# Fitting an antibody to the side of an OmpA family protein

An arginine juts from a helix of our target, an OmpA family protein from Burkholderiales, offering both a positive charge and a long stem to lean against. That helix, a neighbouring loop and a strand form most of the site for an antibody Fv. All structures and binding effects described here are computed, not measured.

Target sequence: IGYNWSGVKQDVQQSGASSLGIDVVEMPDGSLKVNIPSNVSFDTDKSQLKPALLPVLDSVARALDQHPELRTKVVGHTDSTGSAAHNQQLSVNRARAVTSYLGKQGVAQGRMTVEGRGANDPVGDNATAEGRAANRRVEVYLYAVKQ

Starting antibody: VH: QVQLPESGPRLVKPSETLSLTCSVSGESSVTSDGDWTWIRQHPGKGLEWIGNIDKFEIPVYSPSLKTRLTISIDTSKNQFYLRLNSATAADTAVYYCARLKIKLRRQIFYNHGMDVWGQGTTVTVSS VL: DIVMTQSPLSLPVTPGEPASISCRSSQSLQFYKDKNSLDWYLQKPGQSPQLLIYLASDRASGVPDRFSGSGSGTYFTLKISRVEAEDVGVYYCMQMNKYPRTFGQGTKVEIK

Predicted complex (target, then binder):
Amino acid sequence: IGYNWSGVKQDVQQSGASSLGIDVVEMPDGSLKVNIPSNVSFDTDKSQLKPALLPVLDSVARALDQHPELRTKVVGHTDSTGSAAHNQQLSVNRARAVTSYLGKQGVAQGRMTVEGRGANDPVGDNATAEGRAANRRVEVYLYAVKQ
Amino acid sequence: QVQLPESGPRLVKPSETLSLTCSVSGESSVTSDGDWTWIRQHPGKGLEWIGNIDKFEIPVYSPSLKTRLTISIDTSKNQFYLRLNSATAADTAVYYCARLKIKLRRQIFYNHGMDVWGQGTTVTVSS
Amino acid sequence: DIVMTQSPLSLPVTPGEPASISCRSSQSLQFYKDKNSLDWYLQKPGQSPQLLIYLASDRASGVPDRFSGSGSGTYFTLKISRVEAEDVGVYYCMQMNKYPRTFGQGTKVEIK
Repeated sequence: IGYNWSGVKQDVQQSGASSLGIDVVEMPDGSLKVNIPSNVSFDTDKSQLKPALLPVLDSVARALDQHPELRTKVVGHTDSTGSAAHNQQLSVNRARAVTSYLGKQGVAQGRMTVEGRGANDPVGDNATAEGRAANRRVEVYLYAVKQ
Repeated sequence: QVQLPESGPRLVKPSETLSLTCSVSGESSVTSDGDWTWIRQHPGKGLEWIGNIDKFEIPVYSPSLKTRLTISIDTSKNQFYLRLNSATAADTAVYYCARLKIKLRRQIFYNHGMDVWGQGTTVTVSS
Repeated sequence: DIVMTQSPLSLPVTPGEPASISCRSSQSLQFYKDKNSLDWYLQKPGQSPQLLIYLASDRASGVPDRFSGSGSGTYFTLKISRVEAEDVGVYYCMQMNKYPRTFGQGTKVEIK
């Protein structure tokens, strides 16, 4: 039997995720993915978090605090514009901004992993403005570990 | 080599705001991975962590000072700041800024200690 | 808050002999696998603190081999294999595992 995400998913959705276009999806591997578009997270080419995102991240931190068995993996993504080296660095920095905030809200560093994938995992067509916008994102995965 | 000189008024009247600047110079920048930290030391006493801020402008404050404390960062000036409102004689101390070095290893960030410290500045709060 | 308790608080030493300082935390400092978020600092007379050891056992750049750190969980030790005159000052342990970050009370090392 898989992990019961219903309470965590509801809390994240009620923190403002729906109004910001932040999807909360149970994945086939049993994890919960919070898909955060960069336009609600960061200004262009910046890694500072926008204030409107913070309540959503607070709900993620609360879930991790209330459920000691949970861990998080935060994965940053860019679109295909710019150099591969720049995109890699930006994607790591944006994922790091999220884990830095979660850490300051009390999530232990050993419970969080950071990954940047640059432009290597597109979900939309990089030839279109809408596709590039979909590719510019941070994915927050929650998953349970055996205790 | 990285240097962290502290600056600001050395005498503060009670109820006024204690304000300090830490300038980051040399081969480092406040935009690097790290926690830009304020530490203080009361006369004849040990070290007290006050708070820190990172390149993402996310501050963390000591709970005992949180209601009076602001730490901020200006990446264009390569500086970070301490502002402590409503100063009292109990705030008399040597104030240090320091860099906490943080490194990414196998997707996890590790604290590598406060490897660079300023020289310290004495602030006296008195009438 | 994690309380850090150092022992001894005063340590008179003879140059050339070993010295040892202990640090106990009120909670485990293990944050990931065998890693513990515990630092050691030395504040020489009239100077800013300087980092000696981080992650419980890793020597900072430029710190002599005579300094070593060990321990895990709630109990940690700093050892000086052969004390030198320039080693005098106040030694602090500091935990970095949880906010607020906290120091021990300090151990004053001085020549007998």

Antibody residues carry H: for the heavy chain or L: for the light chain, and target residues have no prefix. Numbering is sequential along each chain. Each trial mutates the incumbent, the best design so far.

## CDR-H2 and the target loop

Problem: H:E57 rests against the target's Q48. What does H:E57S do?

Solution: The mutation is predicted to be tolerated, and the incumbent stays. Serine keeps the contact and adds a hydrogen bond to Q48, which may be worth little where water offers the same.

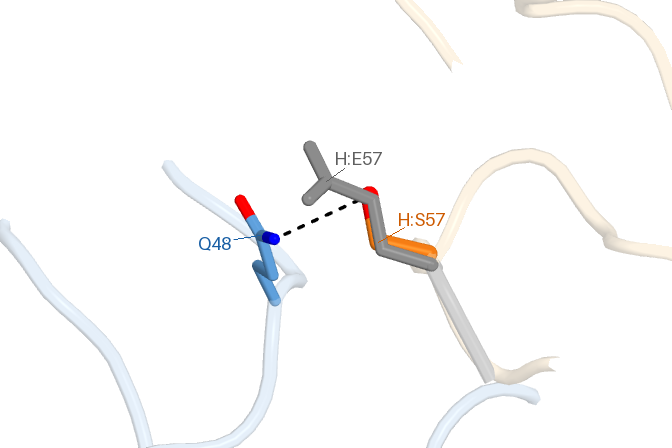
H:E57S beside Q48, with the old side chain gray, the new one orange and target residues blue. Here and below, any dashes link polar atoms that lie close in one sampled model; the text follows the consensus of the predictions, so the two can differ.

Problem: H:E57Q keeps the length of the glutamate lying against Q48 but removes its charge. Does that matter?

Solution: Predicted binding is essentially unchanged, so glutamate remains. Glutamine only grazes Q48, suggesting that neither the charge nor this contact contributes much.

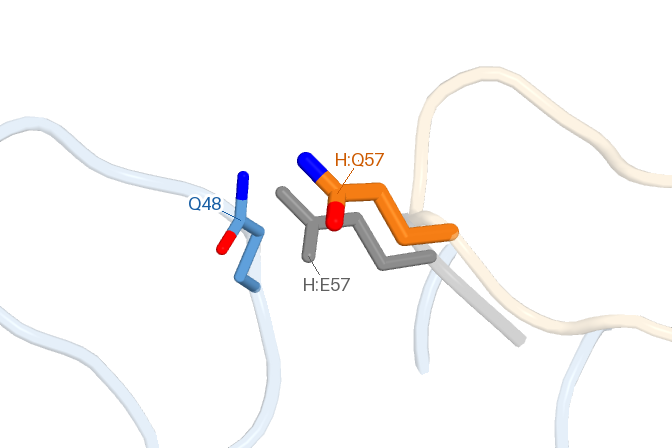
H:E57Q next to the target's Q48.

## Along the helix and around its end

Problem: H:V60 leans on K104, while L:F31 brushes Q109 and G110. How does the more polar pair H:V60Q/L:F31K fare?

Solution: It is predicted to be severely damaging and is dropped. No reliable bound arrangement emerges. Lost hydrophobic contact could be responsible, at either position or both.

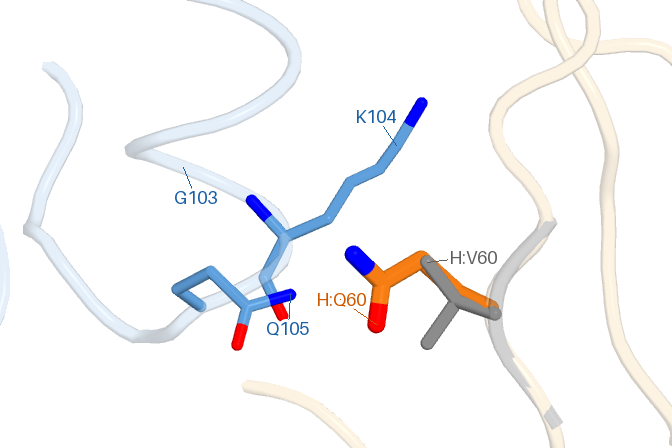
H:V60Q laid onto the earlier design's pose, near G103, K104 and Q105.

Problem: H:D54 hydrogen-bonds to S100, and L:Y99 lightly touches G103 and K104. What follows from H:D54E/L:Y99T?

Solution: The prediction is strongly damaging, and the incumbent stands. The variant cannot be placed with confidence. A longer acid might overshoot S100, but the loss of the tyrosine ring is a competing explanation.

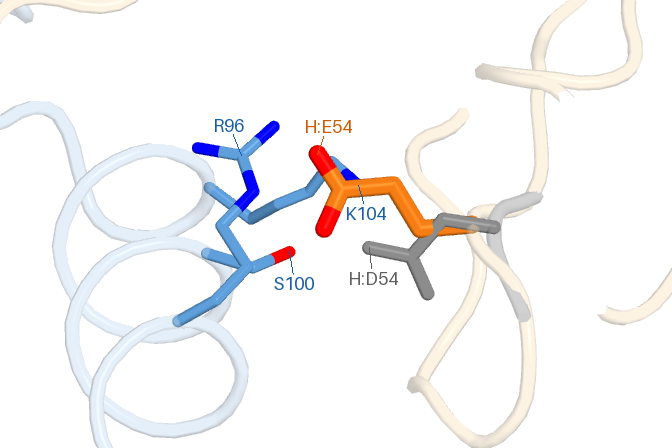
H:D54E laid onto the earlier design's pose, with R96, S100 and K104.

Problem: H:N111, in CDR-H3, makes no steady contact with the target. What happens with H:N111Y?

Solution: This mutation is predicted to be advantageous and joins the incumbent. Tyrosine lies against Q109 and hydrogen-bonds to it. The larger side chain probably spans a gap that asparagine cannot, bringing both a flat surface and a polar tip.

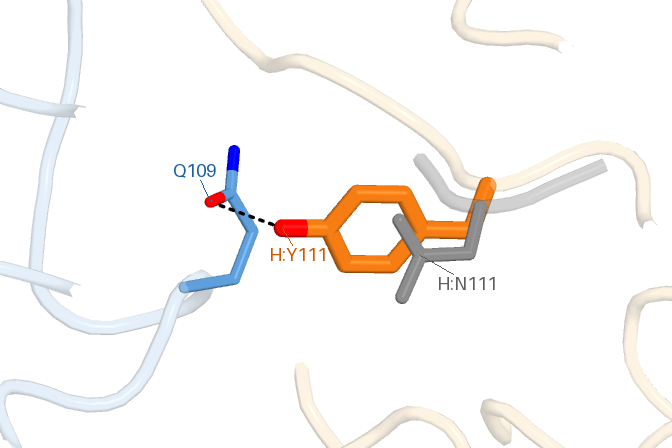
H:N111Y beside the target's Q109.

## The helix face and the neighbouring strand

Problem: H:F56 nestles among S47, N93, R96 and A97, and L:Y99 now rests on G103. What is the effect of H:F56L/L:Y99E?

Solution: The pair is predicted to be very damaging and is discarded. There is no dependable pose to inspect. Leucine may fill the space between loop and helix less well than a ring, though the new acid could also be at fault.

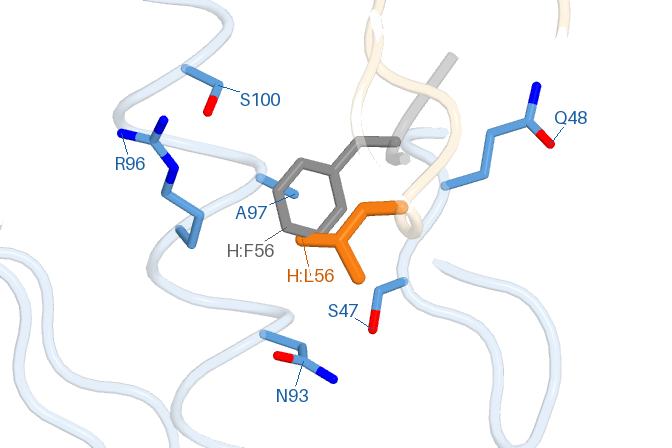
H:F56L among S47, N93, R96 and A97.

Problem: H:F109 contacts R96 and V114, while L:Y99 sits against G103. What if H:F109V/L:Y99N removes both rings?

Solution: The change is predicted to be advantageous, and both mutations carry forward. Valine meets the target's Q109 instead, and asparagine hydrogen-bonds to the G103 backbone. A smaller residue may let CDR-H3 settle more comfortably, but neither mutation can claim the gain alone.

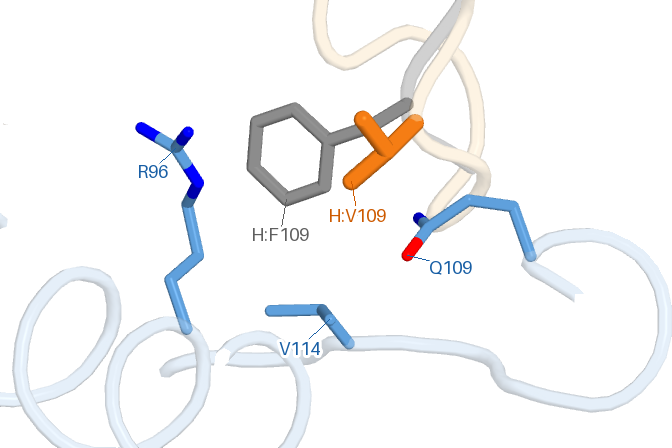
H:F109V with the target's R96, Q109 and V114.

Problem: H:V60 touches K104, and H:L104 touches V114 on the strand. How does H:V60Y/H:L104M compare?

Solution: It is predicted to be damaging, so valine and leucine stay. Both replacements keep the same partners, and the contacts do not explain the decline.

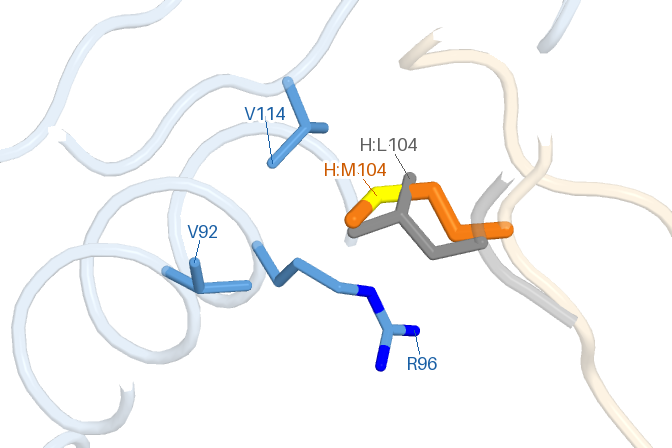
H:L104M near V92, R96 and V114.

Problem: H:F56 still sits among S47, N93, R96 and A97, and L:F31 now covers G110. What comes of H:F56A/L:F31L?

Solution: Predicted to be severely damaging, the pair is rejected, and no trustworthy pose results. Alanine's lone methyl group plausibly leaves the space between loop and helix empty, although the light chain loses a ring too.

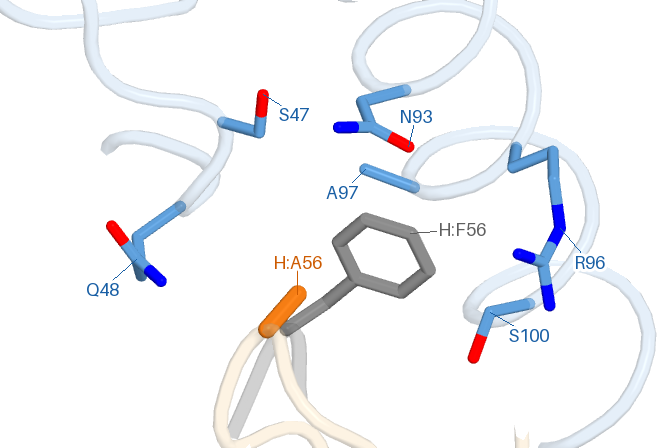
H:F56A laid onto the earlier design's pose, among S47, N93, R96 and A97.

Problem: H:I58 lies across S100, Y101 and K104, while H:P59 just reaches K104. What does H:I58T/H:P59R change?

Solution: The pair is predicted to be tolerated, leaving the incumbent in place. Threonine hydrogen-bonds to S100 and still touches K104, but lets go of Y101. The backbone of H:R59 bonds to K104, while that of H:K55 loses its bond to Q48. Gains and losses seem to cancel.

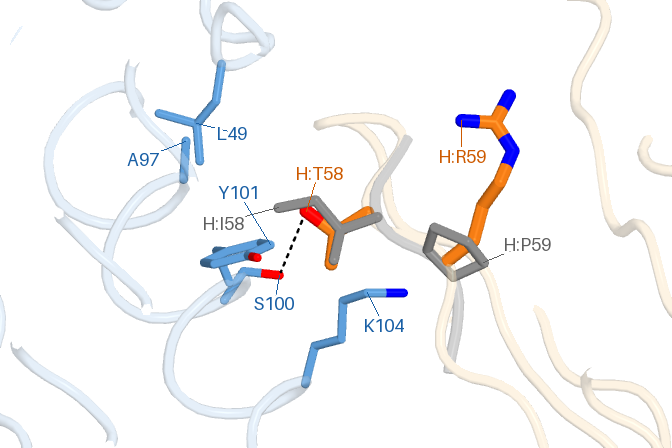
H:I58T/H:P59R beside S100, Y101 and K104.

Problem: H:F56 contacts S47, N93, R96 and A97. H:Q107 lies along V114 and E115, with a backbone-to-backbone hydrogen bond to V114. Where does H:F56M/H:Q107L lead?

Solution: The outcome is predicted to be highly damaging, and neither mutation is kept. The binding geometry becomes uncertain. Leucine can in principle make the same backbone bond, so suspicion falls on flexible methionine replacing a rigid ring, though this trial cannot separate the two.

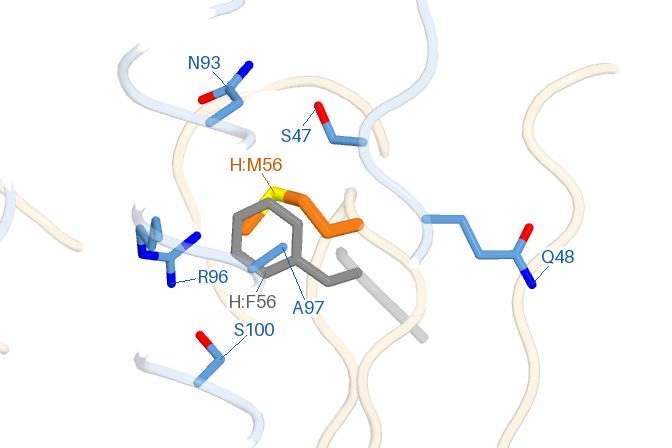
H:F56M surrounded by S47, N93, R96 and A97.

## Around the target's R96 and K104

Problem: H:I102 skims R96, and L:F31 rests on G110. How does the target receive H:I102W/L:F31Q?

Solution: The mutations are predicted to be damaging together, and the incumbent holds. Tryptophan presses against R96, glutamine touches Q109 and G110, and L:N97 gains a hydrogen bond to the G110 backbone. R96 is no longer close to the like-charged H:K55, but it also loses its salt bridge with H:D33. That loss, or the missing phenylalanine ring, may outweigh the added contacts.

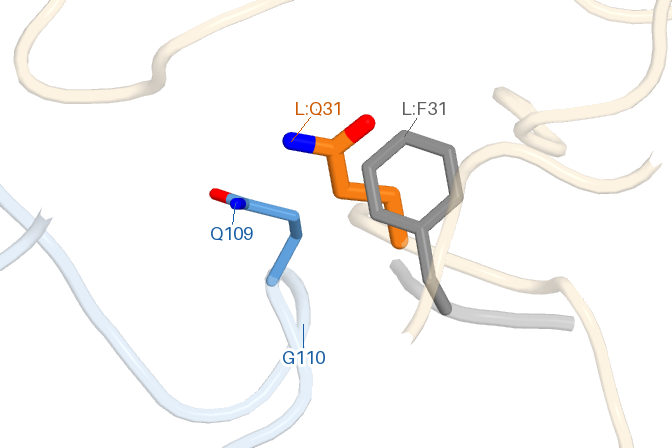
L:F31Q beside Q109 and G110.

Problem: H:E57 meets Q48, and H:I58 spans S100, Y101 and K104. What about H:E57L/H:I58V?

Solution: This pair is predicted to be damaging and is set aside. Leucine still touches Q48, and H:K55 is no longer near R96. Valine contacts K104 and bonds to it through its own backbone, but gives up S100 and Y101. Since the tolerated threonine variant keeps S100, losing that contact may matter. A greasy leucine beside polar Q48 could also cost something.

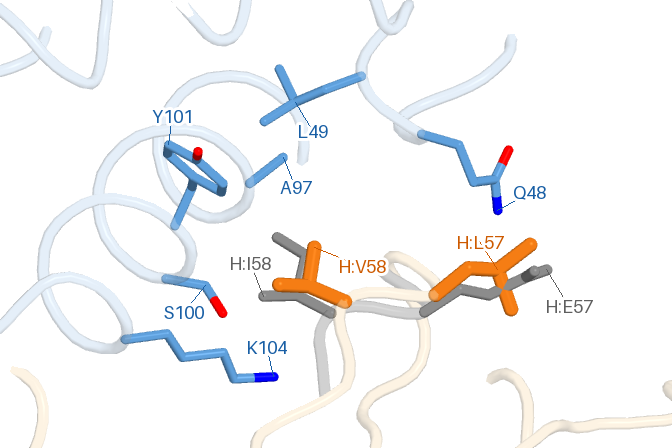
H:E57L/H:I58V with Q48, S100, Y101 and K104.

Problem: H:P59 has only a glancing contact with K104, and L:N99 hydrogen-bonds to the G103 backbone. What results from H:P59A/L:N99Y?

Solution: The pair is predicted to be advantageous and becomes the incumbent. Alanine's backbone hydrogen-bonds to K104, perhaps because removing proline frees the main chain. The restored tyrosine trades asparagine's bond for contact with both G103 and K104. Either change could supply the gain.

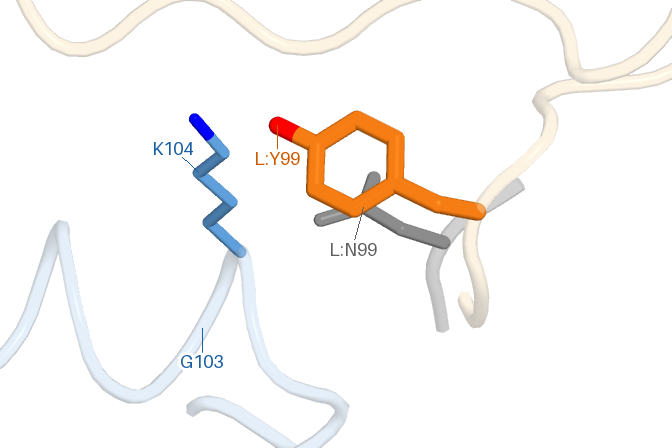
L:N99Y next to G103 and K104.

## The whole interface

The best design carries H:P59A/H:F109V/H:N111Y, with the light chain back at its starting sequence. It is predicted to bind far better than the starting antibody, and its interface is modelled with confidence.

Final antibody: VH: QVQLPESGPRLVKPSETLSLTCSVSGESSVTSDGDWTWIRQHPGKGLEWIGNIDKFEIAVYSPSLKTRLTISIDTSKNQFYLRLNSATAADTAVYYCARLKIKLRRQIVYYHGMDVWGQGTTVTVSS VL: DIVMTQSPLSLPVTPGEPASISCRSSQSLQFYKDKNSLDWYLQKPGQSPQLLIYLASDRASGVPDRFSGSGSGTYFTLKISRVEAEDVGVYYCMQMNKYPRTFGQGTKVEIK

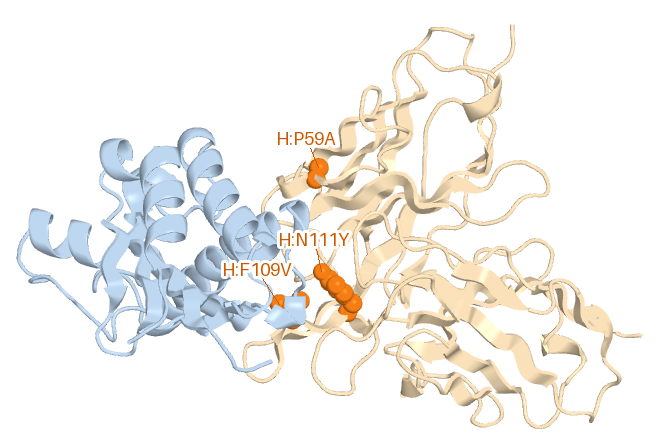
The final complex, with the target pale blue, the antibody pale orange and side chains that differ from the start as orange spheres.

Along the helix, the predictions favor phenylalanine at H:56 beside R96, an acid at H:33 to pair with that arginine, and hydrogen bonds from H:D54 to S100 and from H:K55 to N93 and Q48. Around K104, they favor compact hydrophobic residues at H:58 and H:60, alanine at H:59 with its backbone bond, and tyrosine at L:99. Position H:57 accepts several polar side chains.

Beyond the helix, H:L104, H:Q107 and H:I108 hold the strand, while the rings of L:F31 and L:Y32 cover G110. The target's Q109 is met by a small valine at H:109 and a tyrosine at H:111, the only predicted gain traced to a single mutation.

The predictions argue against replacing H:F56 or L:F31, lengthening H:D54, enlarging H:V60, or sacrificing the R96 salt bridge for extra contacts. Each of these warnings comes from paired mutations, so the blame on any one position remains an inference.